The target was a 4'-phosphopantetheinyl transferase domain-containing protein from Eurybiavirus.

Target sequence: MPQVIFETKDWSTMVFLFTNIDEPNHNGKAMTRAALREFIARQPVDSCVEPINVHWNKSDTHTYCVVACSRERVGVDIEYMKKRPFEKISRRYFDPTEVTDDMEIFFDIWCQKEAYTKWKKEKIADNMRAVVTRPMIPLDNLPDNTVGYLCT

Starting minibinder sequence: MENKKIKVWGFVDTDDGDFDYEFEADNMKQLVENLAIFYDEVEELEKEGYKIKGINIVMEREDGEESDEVNVIKFKSLEEFKEYIDKLKKEA

A model of the two together, with the target as the first chain:
Amino acid sequence: MPQVIFETKDWSTMVFLFTNIDEPNHNGKAMTRAALREFIARQPVDSCVEPINVHWNKSDTHTYCVVACSRERVGVDIEYMKKRPFEKISRRYFDPTEVTDDMEIFFDIWCQKEAYTKWKKEKIADNMRAVVTRPMIPLDNLPDNTVGYLCT
Amino acid sequence: MENKKIKVWGFVDTDDGDFDYEFEADNMKQLVENLAIFYDEVEELEKEGYKIKGINIVMEREDGEESDEVNVIKFKSLEEFKEYIDKLKKEA
Repeated sequence: MPQVIFETKDWSTMVFLFTNIDEPNHNGKAMTRAALREFIARQPVDSCVEPINVHWNKSDTHTYCVVACSRERVGVDIEYMKKRPFEKISRRYFDPTEVTDDMEIFFDIWCQKEAYTKWKKEKIADNMRAVVTRPMIPLDNLPDNTVGYLCT
Repeated sequence: MENKKIKVWGFVDTDDGDFDYEFEADNMKQLVENLAIFYDEVEELEKEGYKIKGINIVMEREDGEESDEVNVIKFKSLEEFKEYIDKLKKEA
């Protein structure tokens, strides 16, 4: 059973964490199915056998993977932080108000833009400049040096 | 052009593990035939002494939407699953 790092009280949205994905026998399809199996098991069964629409979204970084599952549209992103020319990158791709040389600030912004773009189902390049205006849910219980956001 | 196939992942939650059945169907007739096979597999599990906690069918959307969205049907029992299969037969 994968680790649950986020869940709503009604289990309408859950996020699962997988670690050590660089080992043999890990693959994206198997991780997605493991998450879906756990998510589906928690969904209600009513007496009228009705279809349930389930959305999922996946993000990989370093040796980690998260899979978000939801009864509603969902986007998720995780980022393992490492040294980069943050000021140059943010000046080129972010809104001018978001230019930064700080690693944590940079990845906090980047991660939110990625999760939002996935939720919108648009190209990432088209959305990196705009400031994210949708409320974003920070993910807790991630490995050290890893930031993450969920968009619902 | 080729018609889009219906891709189905069925799985059964039991008191002693999970069991999967996966298939593709070109049309409603093949869908019903394969669901009936899945039904027989679950019935055999019951005969072997497994307690069936849930029967689940996961299907991709038919209209060419991205695979990050699926339809799920959950059944509490073989009886509900049989009723669903019979309903599909009538509509086919």

All structures and changes in binding were predicted by computation, and none was confirmed by measurement.

## Variant 1: p.Asp18Glu + p.Asp20Arg

The starting design was the first template. In its second strand, Asp18 and Asp20 both formed salt bridges with target Arg37. With these edits, predicted binding suffered. Glu18 kept its bridge, but Arg20 placed a positive charge beside the target arginine, so repulsion was the likely cost.

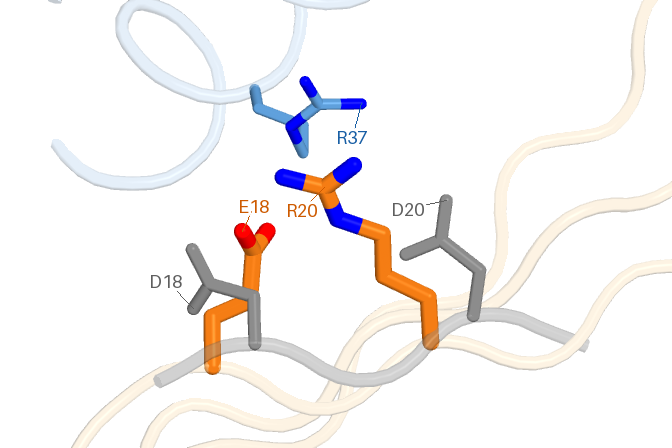
The p.Asp18Glu + p.Asp20Arg edits beside target Arg37, with old side chains gray, new ones orange and target residues blue. In every panel, a dashed line is a polar contact in that particular model; the text counts only contacts that most of the models share.

## Variant 2: p.Asp68Met + p.Val72Ile

In the binder's fourth strand, Asp68 paired its backbone with target Trp56 and bridged to target Lys121, while Val72 paired with target Ile52 and touched target Ile40 and Val54. If so edited, the binder was expected to bind worse. Met68 paired with target Val54 instead, and Ile72 lost its backbone partner, suggesting that the strand had slipped out of alignment.

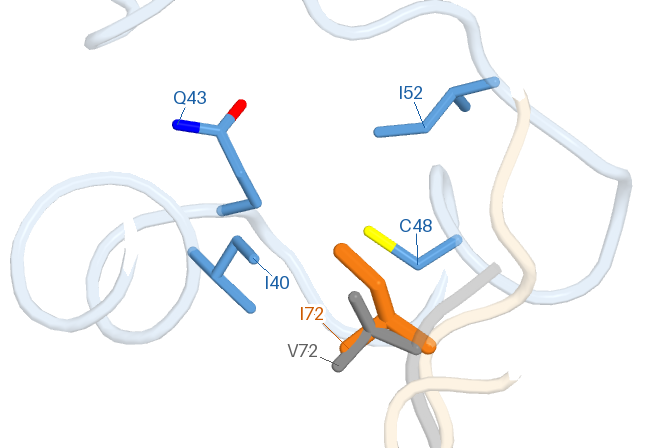
The p.Val72Ile edit among target Ile40, Gln43, Cys48 and Ile52, with the old binder overlaid on the new pose.

## Variant 3: p.Trp9Arg + p.Val58Ile + p.Val72Phe

Binder Trp9, in the first strand, lay against Arg33, Leu36 and Arg37 of a target helix. Third-strand Val58 grazed target Ile40, which Val72 also touched. Introduced together, the edits were a large predicted setback. Ile58 and Phe72 added packing, but Arg9 retained only the like-charged target Arg33. Trading an aromatic surface for repulsion may have outweighed those gains.

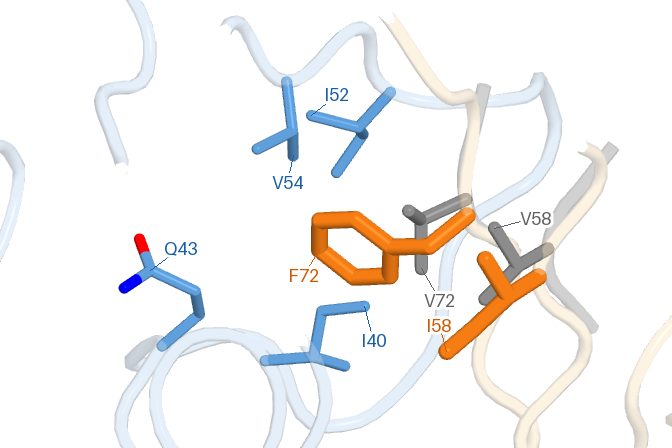
The p.Val72Phe + p.Val58Ile edits with target Ile40, Gln43, Ile52 and Val54.

## Variant 4: p.Glu69Gln + p.Val70Trp + p.Asn71His

Along the fourth strand, Glu69 touched target Asn53 and His55 and bridged to target Lys121, Val70 lay against target Val54, and Asn71 hydrogen-bonded to target Asn53. In the models, the edits appeared to compromise binding severely. His71 kept the hydrogen bond, but Gln69 lost the bridge and Trp70 packed against target Leu36 instead. Lost charge and excess bulk were both plausible causes.

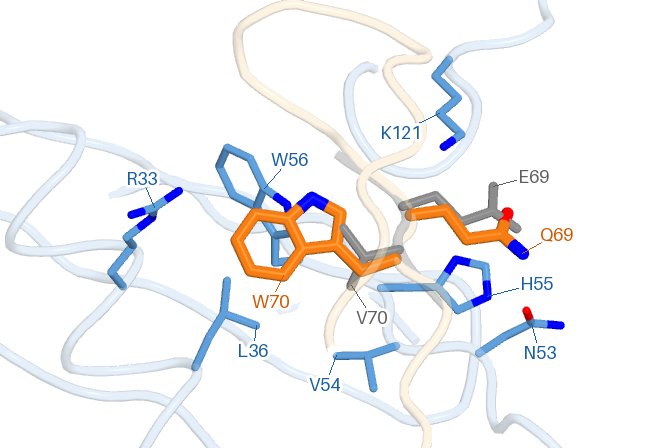
The p.Val70Trp + p.Glu69Gln edits with target Arg33, Leu36, Asn53, Val54, His55, Trp56 and Lys121.

## Variant 5: p.Asp13Leu + p.Gly54Gln

Binder Asp13, in the first strand, only brushed target Arg37, and Gly54, in the third, had no lasting contact. The pair boosted predicted affinity and was carried into a new template. Leu13 met target Ala41, while Gln54 hydrogen-bonded to that residue's backbone and packed against target Ala41 and Val45. Two nearly idle positions now engaged the end of the target helix, which probably explained the gain.

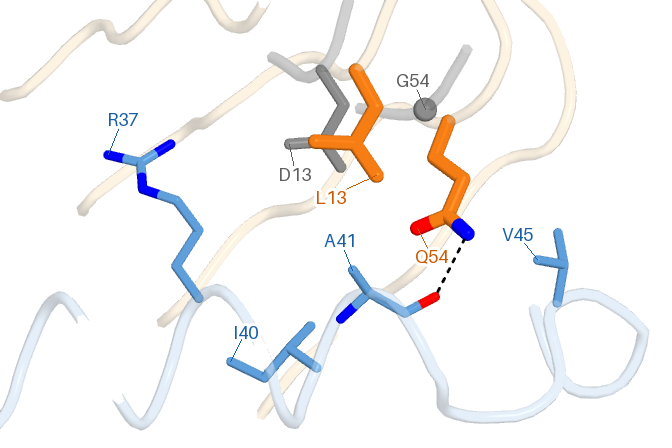
The p.Gly54Gln + p.Asp13Leu edits with target Arg37, Ile40, Ala41 and Val45.

## Variant 6: p.Leu13Phe + p.Asn71Asp

Binder Leu13 rested on target Ala41, and Asn71 hydrogen-bonded to target Asn53. With this pair, modelled binding suffered greatly. Asp71 kept the bond, but Phe13 lay against target Arg37, which lost its contacts with binder Trp9 and Asp18. The ring may have crowded its neighbours, although the new charge could also have contributed.

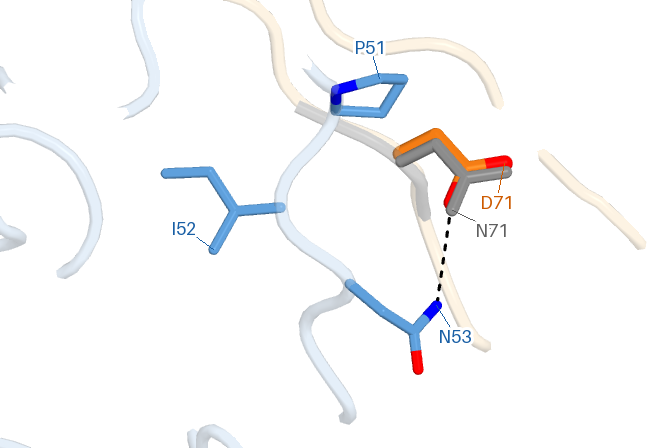
The p.Asn71Asp edit with target Pro51, Ile52 and Asn53.

## Variant 7: p.Phe11Trp + p.Asp68Lys

First-strand Phe11 covered target Arg37 and Ile40, and Asp68 lay against target Trp56. If both were replaced in this way, the binder was predicted to bind worse. Trp11 kept the same partners, Lys68 retained only its backbone bond, and binder Leu13 and Gln54 left target Ala41. A positive charge near target Lys121, or the larger ring against the helix, might have been responsible.

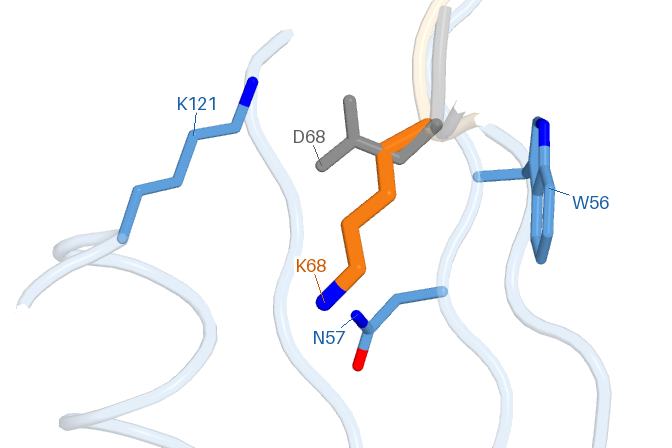
The p.Asp68Lys edit with target Trp56, Asn57 and Lys121.

## Variant 8: p.Glu69Phe + p.Val70Ala + p.Lys74Val

Binder Glu69 bridged to target Lys121, and Val70 touched target Val54. Farther along the strand, Lys74 hydrogen-bonded to the backbone of target Ile40 and lay across target Gln43, Pro44 and Val45. In this binder, the edits were a computed setback. Phe69 touched target Asn53 and His55 without the bridge, Ala70 met target Trp56, and Val74 kept only target Val45. Binder Gln54 also lost its contacts, suggesting a looser hold on the helix end.

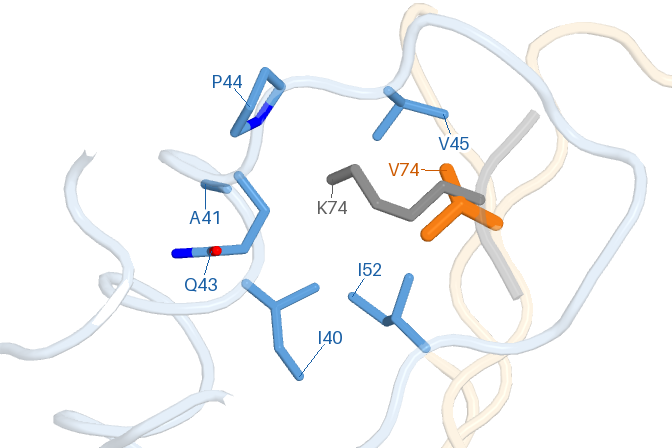
The p.Lys74Val edit with target Ile40, Ala41, Gln43, Pro44, Val45 and Ile52.

## Variant 9: p.Trp9Gln + p.Val70Gly + p.Lys74Phe

Binder Trp9 covered the target helix, Val70 touched target Val54, and Lys74 bonded to the helix backbone. By prediction, the edits appeared to compromise binding greatly. Gln9 scarcely reached the helix, Gly70 kept only backbone pairing, and Phe74 touched target Ile40, Val45 and Ile52 without a hydrogen bond. The new ring probably could not repay the combined losses.

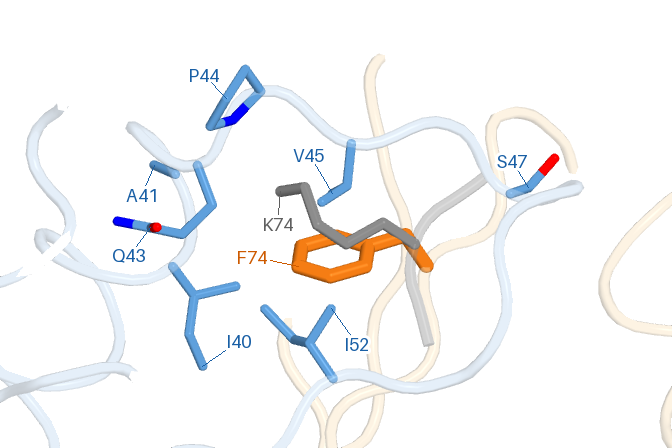
The p.Lys74Phe edit with target Ile40, Ala41, Gln43, Pro44, Val45, Ser47 and Ile52.

## Variant 10: p.Glu22Gln + p.Asn56Phe + p.Ser67Val

Second-strand Glu22 bridged to target Arg33, third-strand Asn56 touched target Ile40, and fourth-strand Ser67 grazed target Trp56. The edits sharply compromised predicted affinity. Gln22 replaced the bridge with a hydrogen bond, and Val67 stayed peripheral. Phe56 lay against target Arg37 and Ile40, while binder Phe11 lost the latter. Crowding and weaker charge pairing were the likely costs.

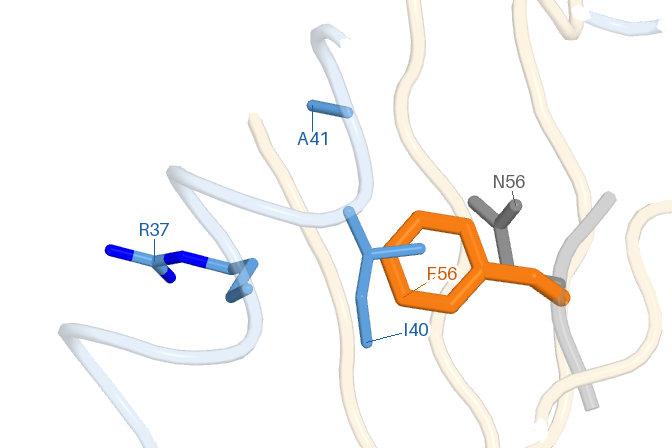
The p.Asn56Phe edit with target Arg37, Ile40 and Ala41.

## Variant 11: p.Asp68Glu + p.Asn71Pro + p.Ala92Leu

Binder Asp68 paired with target Trp56, Asn71 hydrogen-bonded to target Asn53, and terminal Ala92 had no stable contact. With these edits, predicted binding was essentially unaffected, and the template was kept. Glu68 added a hydrogen bond to target Asn57 and a bridge to target Lys121, Pro71 gave up the asparagine's bond, and Leu92 remained unengaged. Gains and losses may have cancelled.

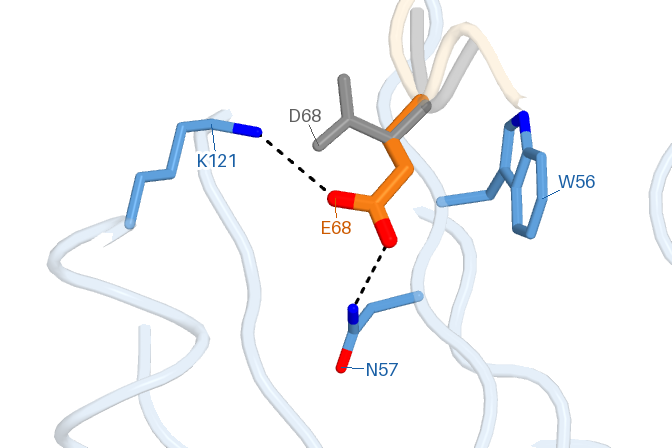
The p.Asp68Glu edit with target Trp56, Asn57 and Lys121.

## Variant 12: p.Glu69Thr + p.Val70Ser

Binder Glu69 touched target His55 and bridged to target Lys121, while Val70 lay against target Val54. If these edits were made, weaker binding was expected. Thr69 hydrogen-bonded to the histidine but lost the bridge, and Ser70 kept only backbone pairing. Small polar groups seemed poor substitutes for a charge and a hydrophobic contact.

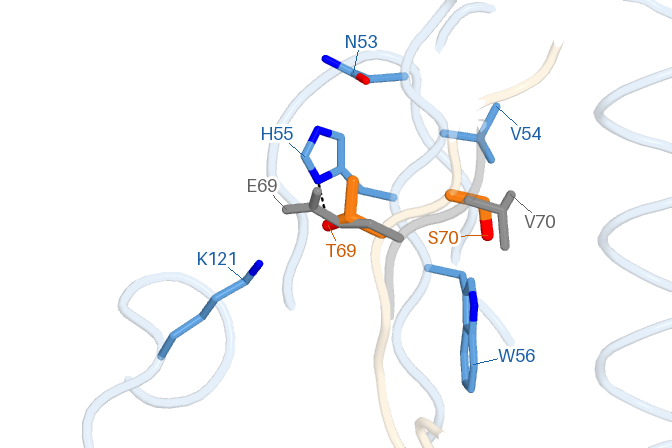
The p.Glu69Thr + p.Val70Ser edits with target Asn53, Val54, His55, Trp56 and Lys121.

## Variant 13: p.Phe11Val + p.Asn71Ser

Binder Phe11 spanned target Arg37 and Ile40, and Asn71 bonded to target Asn53. Introduced into the template, the edits were a setback for predicted binding. Both shorter residues hardly reached the target, and binder Leu13 and Gln54 left target Ala41. Since variant 11 had tolerated losing the asparagine's bond, reduced helix coverage seemed the likelier cause.

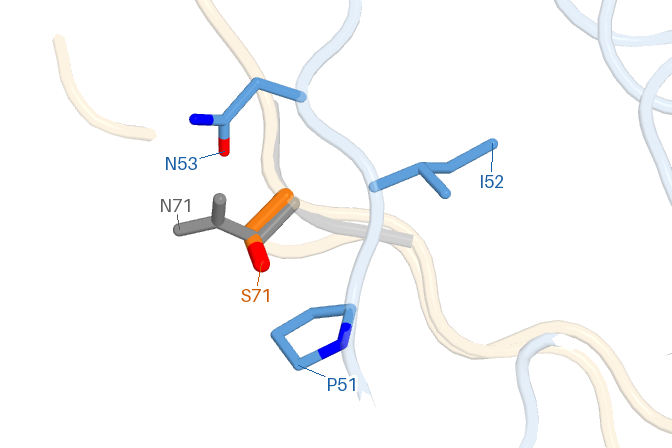
The p.Asn71Ser edit with target Pro51, Ile52 and Asn53.

## Variant 14: p.Asp18Asn + p.Val72Trp + p.Lys74Asn

Binder Asp18 bridged to target Arg37, Val72 sat among target Ile40, Ile52 and Val54, and Lys74 bonded to the helix end. As modelled, the edits appeared to compromise binding. Trp72 also reached target Gln43 and Val45, and Asn74 bonded to the loop backbone at target Asp46 and Cys48. However, Asn18 lost the bridge and binder Gln54 disengaged, so new loop contacts apparently did not replace those with the helix.

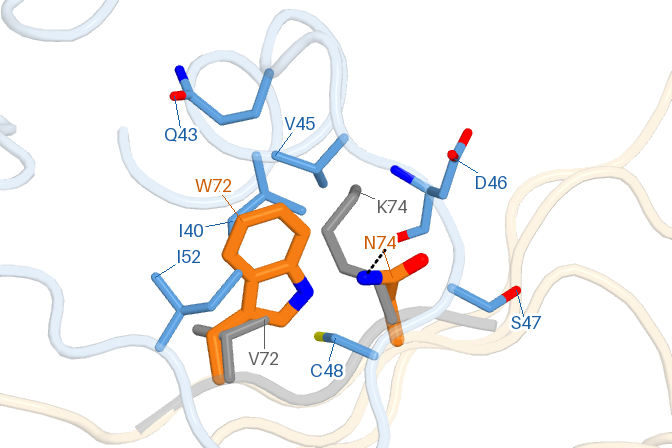
The p.Val72Trp + p.Lys74Asn edits with target Ile40, Gln43, Val45, Asp46, Ser47, Cys48 and Ile52.

## Variant 15: p.Glu66Leu + p.Val72Ala

Glu66, in a binder loop, grazed target Trp56 and Lys58, while Val72 touched target Ile40, Ile52 and Val54. The pair compromised computed affinity. Leu66 made no lasting contact, and Ala72 kept its backbone pairing but packed only against target Ile40. Alanine probably underfilled this hydrophobic site.

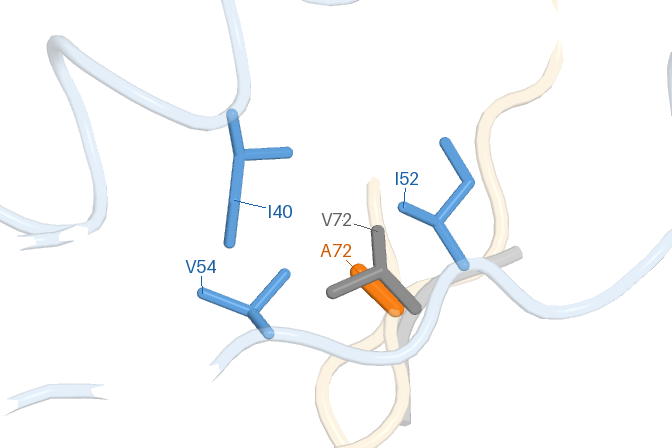
The p.Val72Ala edit with target Ile40, Ile52 and Val54.

## Variant 16: p.Phe11Leu + p.Glu60Ser + p.Phe75Met

Binder Phe11 touched target Arg37 and Ile40, third-strand Glu60 had no stable contact, and fourth-strand Phe75 brushed target Val45. With these edits, predicted binding improved, and the variant became the template. Leu11 kept only target Arg37, and neither Ser60 nor Met75 engaged the target. Binder Glu22, Glu69 and Lys74 gained packing against target Arg33, Asn53 and Ile40 respectively, but other contacts disappeared, including the bridge from binder Asp20. The contacts did not clearly explain the gain.

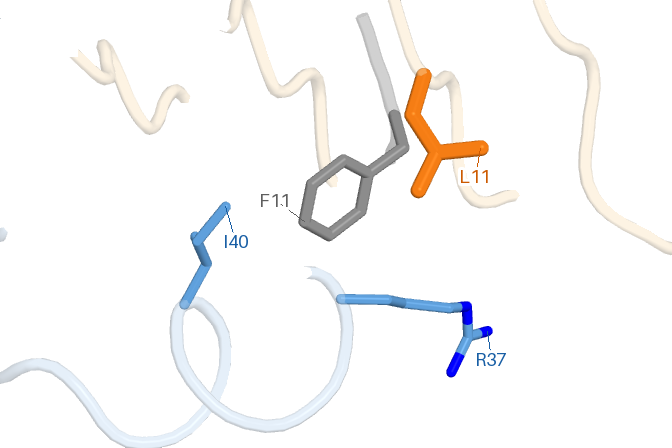
The p.Phe11Leu edit with target Arg37 and Ile40.

## Variant 17: p.Glu2Lys + p.Val70Ile + p.Glu80Asp

Binder Glu2, in a loop, had no lasting contact, Val70 touched target Val54, and Glu80, in the second helix, grazed target Ser47 and Val49. The edits left predicted affinity about the same and were not carried forward. Ile70 preserved the backbone bonds and additionally reached target Leu36 and Trp56, Asp80 touched target Cys48, and Lys2 stayed unengaged. Position 70 seemed to accommodate a slightly larger branched residue.

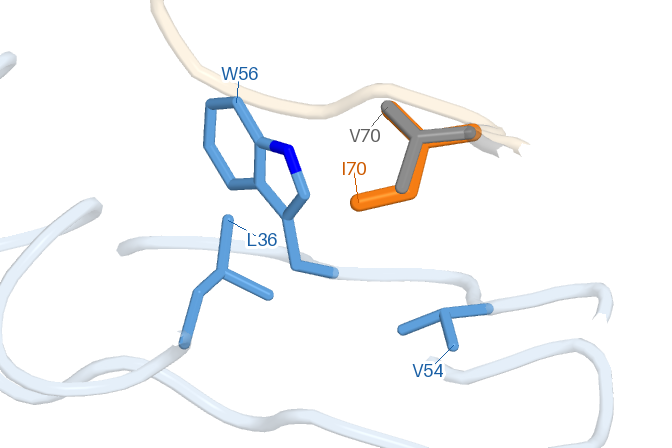
The p.Val70Ile edit with target Leu36, Val54 and Trp56.

## The best design

Variant 16 was the best overall, carrying p.Phe11Leu + p.Asp13Leu + p.Gly54Gln + p.Glu60Ser + p.Phe75Met. It was predicted to bind far better than the starting design, with a confidently modelled interface.

Final sequence: MENKKIKVWGLVLTDDGDFDYEFEADNMKQLVENLAIFYDEVEELEKEGYKIKQINIVMSREDGEESDEVNVIKMKSLEEFKEYIDKLKKEA

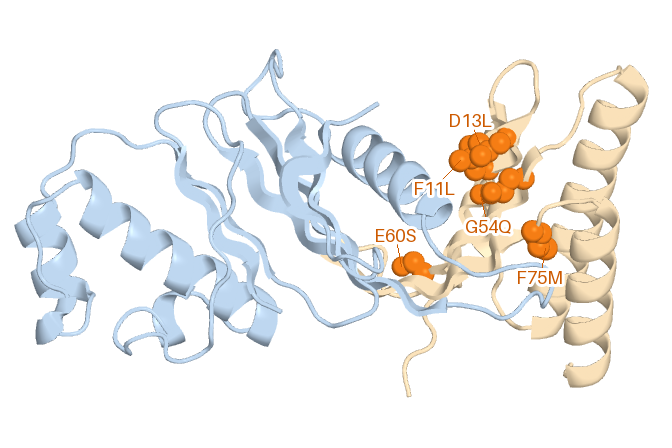
The whole final complex, with the target pale blue, the binder pale orange and side chains that differ from the start as orange spheres.

## What the predictions favored

Because edits always came in groups, preferences at single positions remained inferences. The predictions favored a fourth strand whose positions 68, 70 and 72 paired with the backbone of target Trp56, Val54 and Ile52. Acidic side chains suited binder positions 68 and 69, near target Lys121. Valine or isoleucine suited position 70 and valine suited 72, while lysine at 74 could hydrogen-bond to the backbone at the end of the target helix.

Against that helix, the favored binder offered tryptophan at 9, leucines at 11 and 13, and acids at 18 and 22 for target Arg37 and Arg33. Glutamine at 54 arrived with an improvement, although it was not among the final design's main contacts.

The predictions argued against positive charges at binder positions 9, 20 and 68, aromatic rings at 13, 56, 70 and 72, very small residues at 70 and 72, and replacing Lys74. They favored preserving strand alignment, charge pairing and a close fit over simply adding bulk.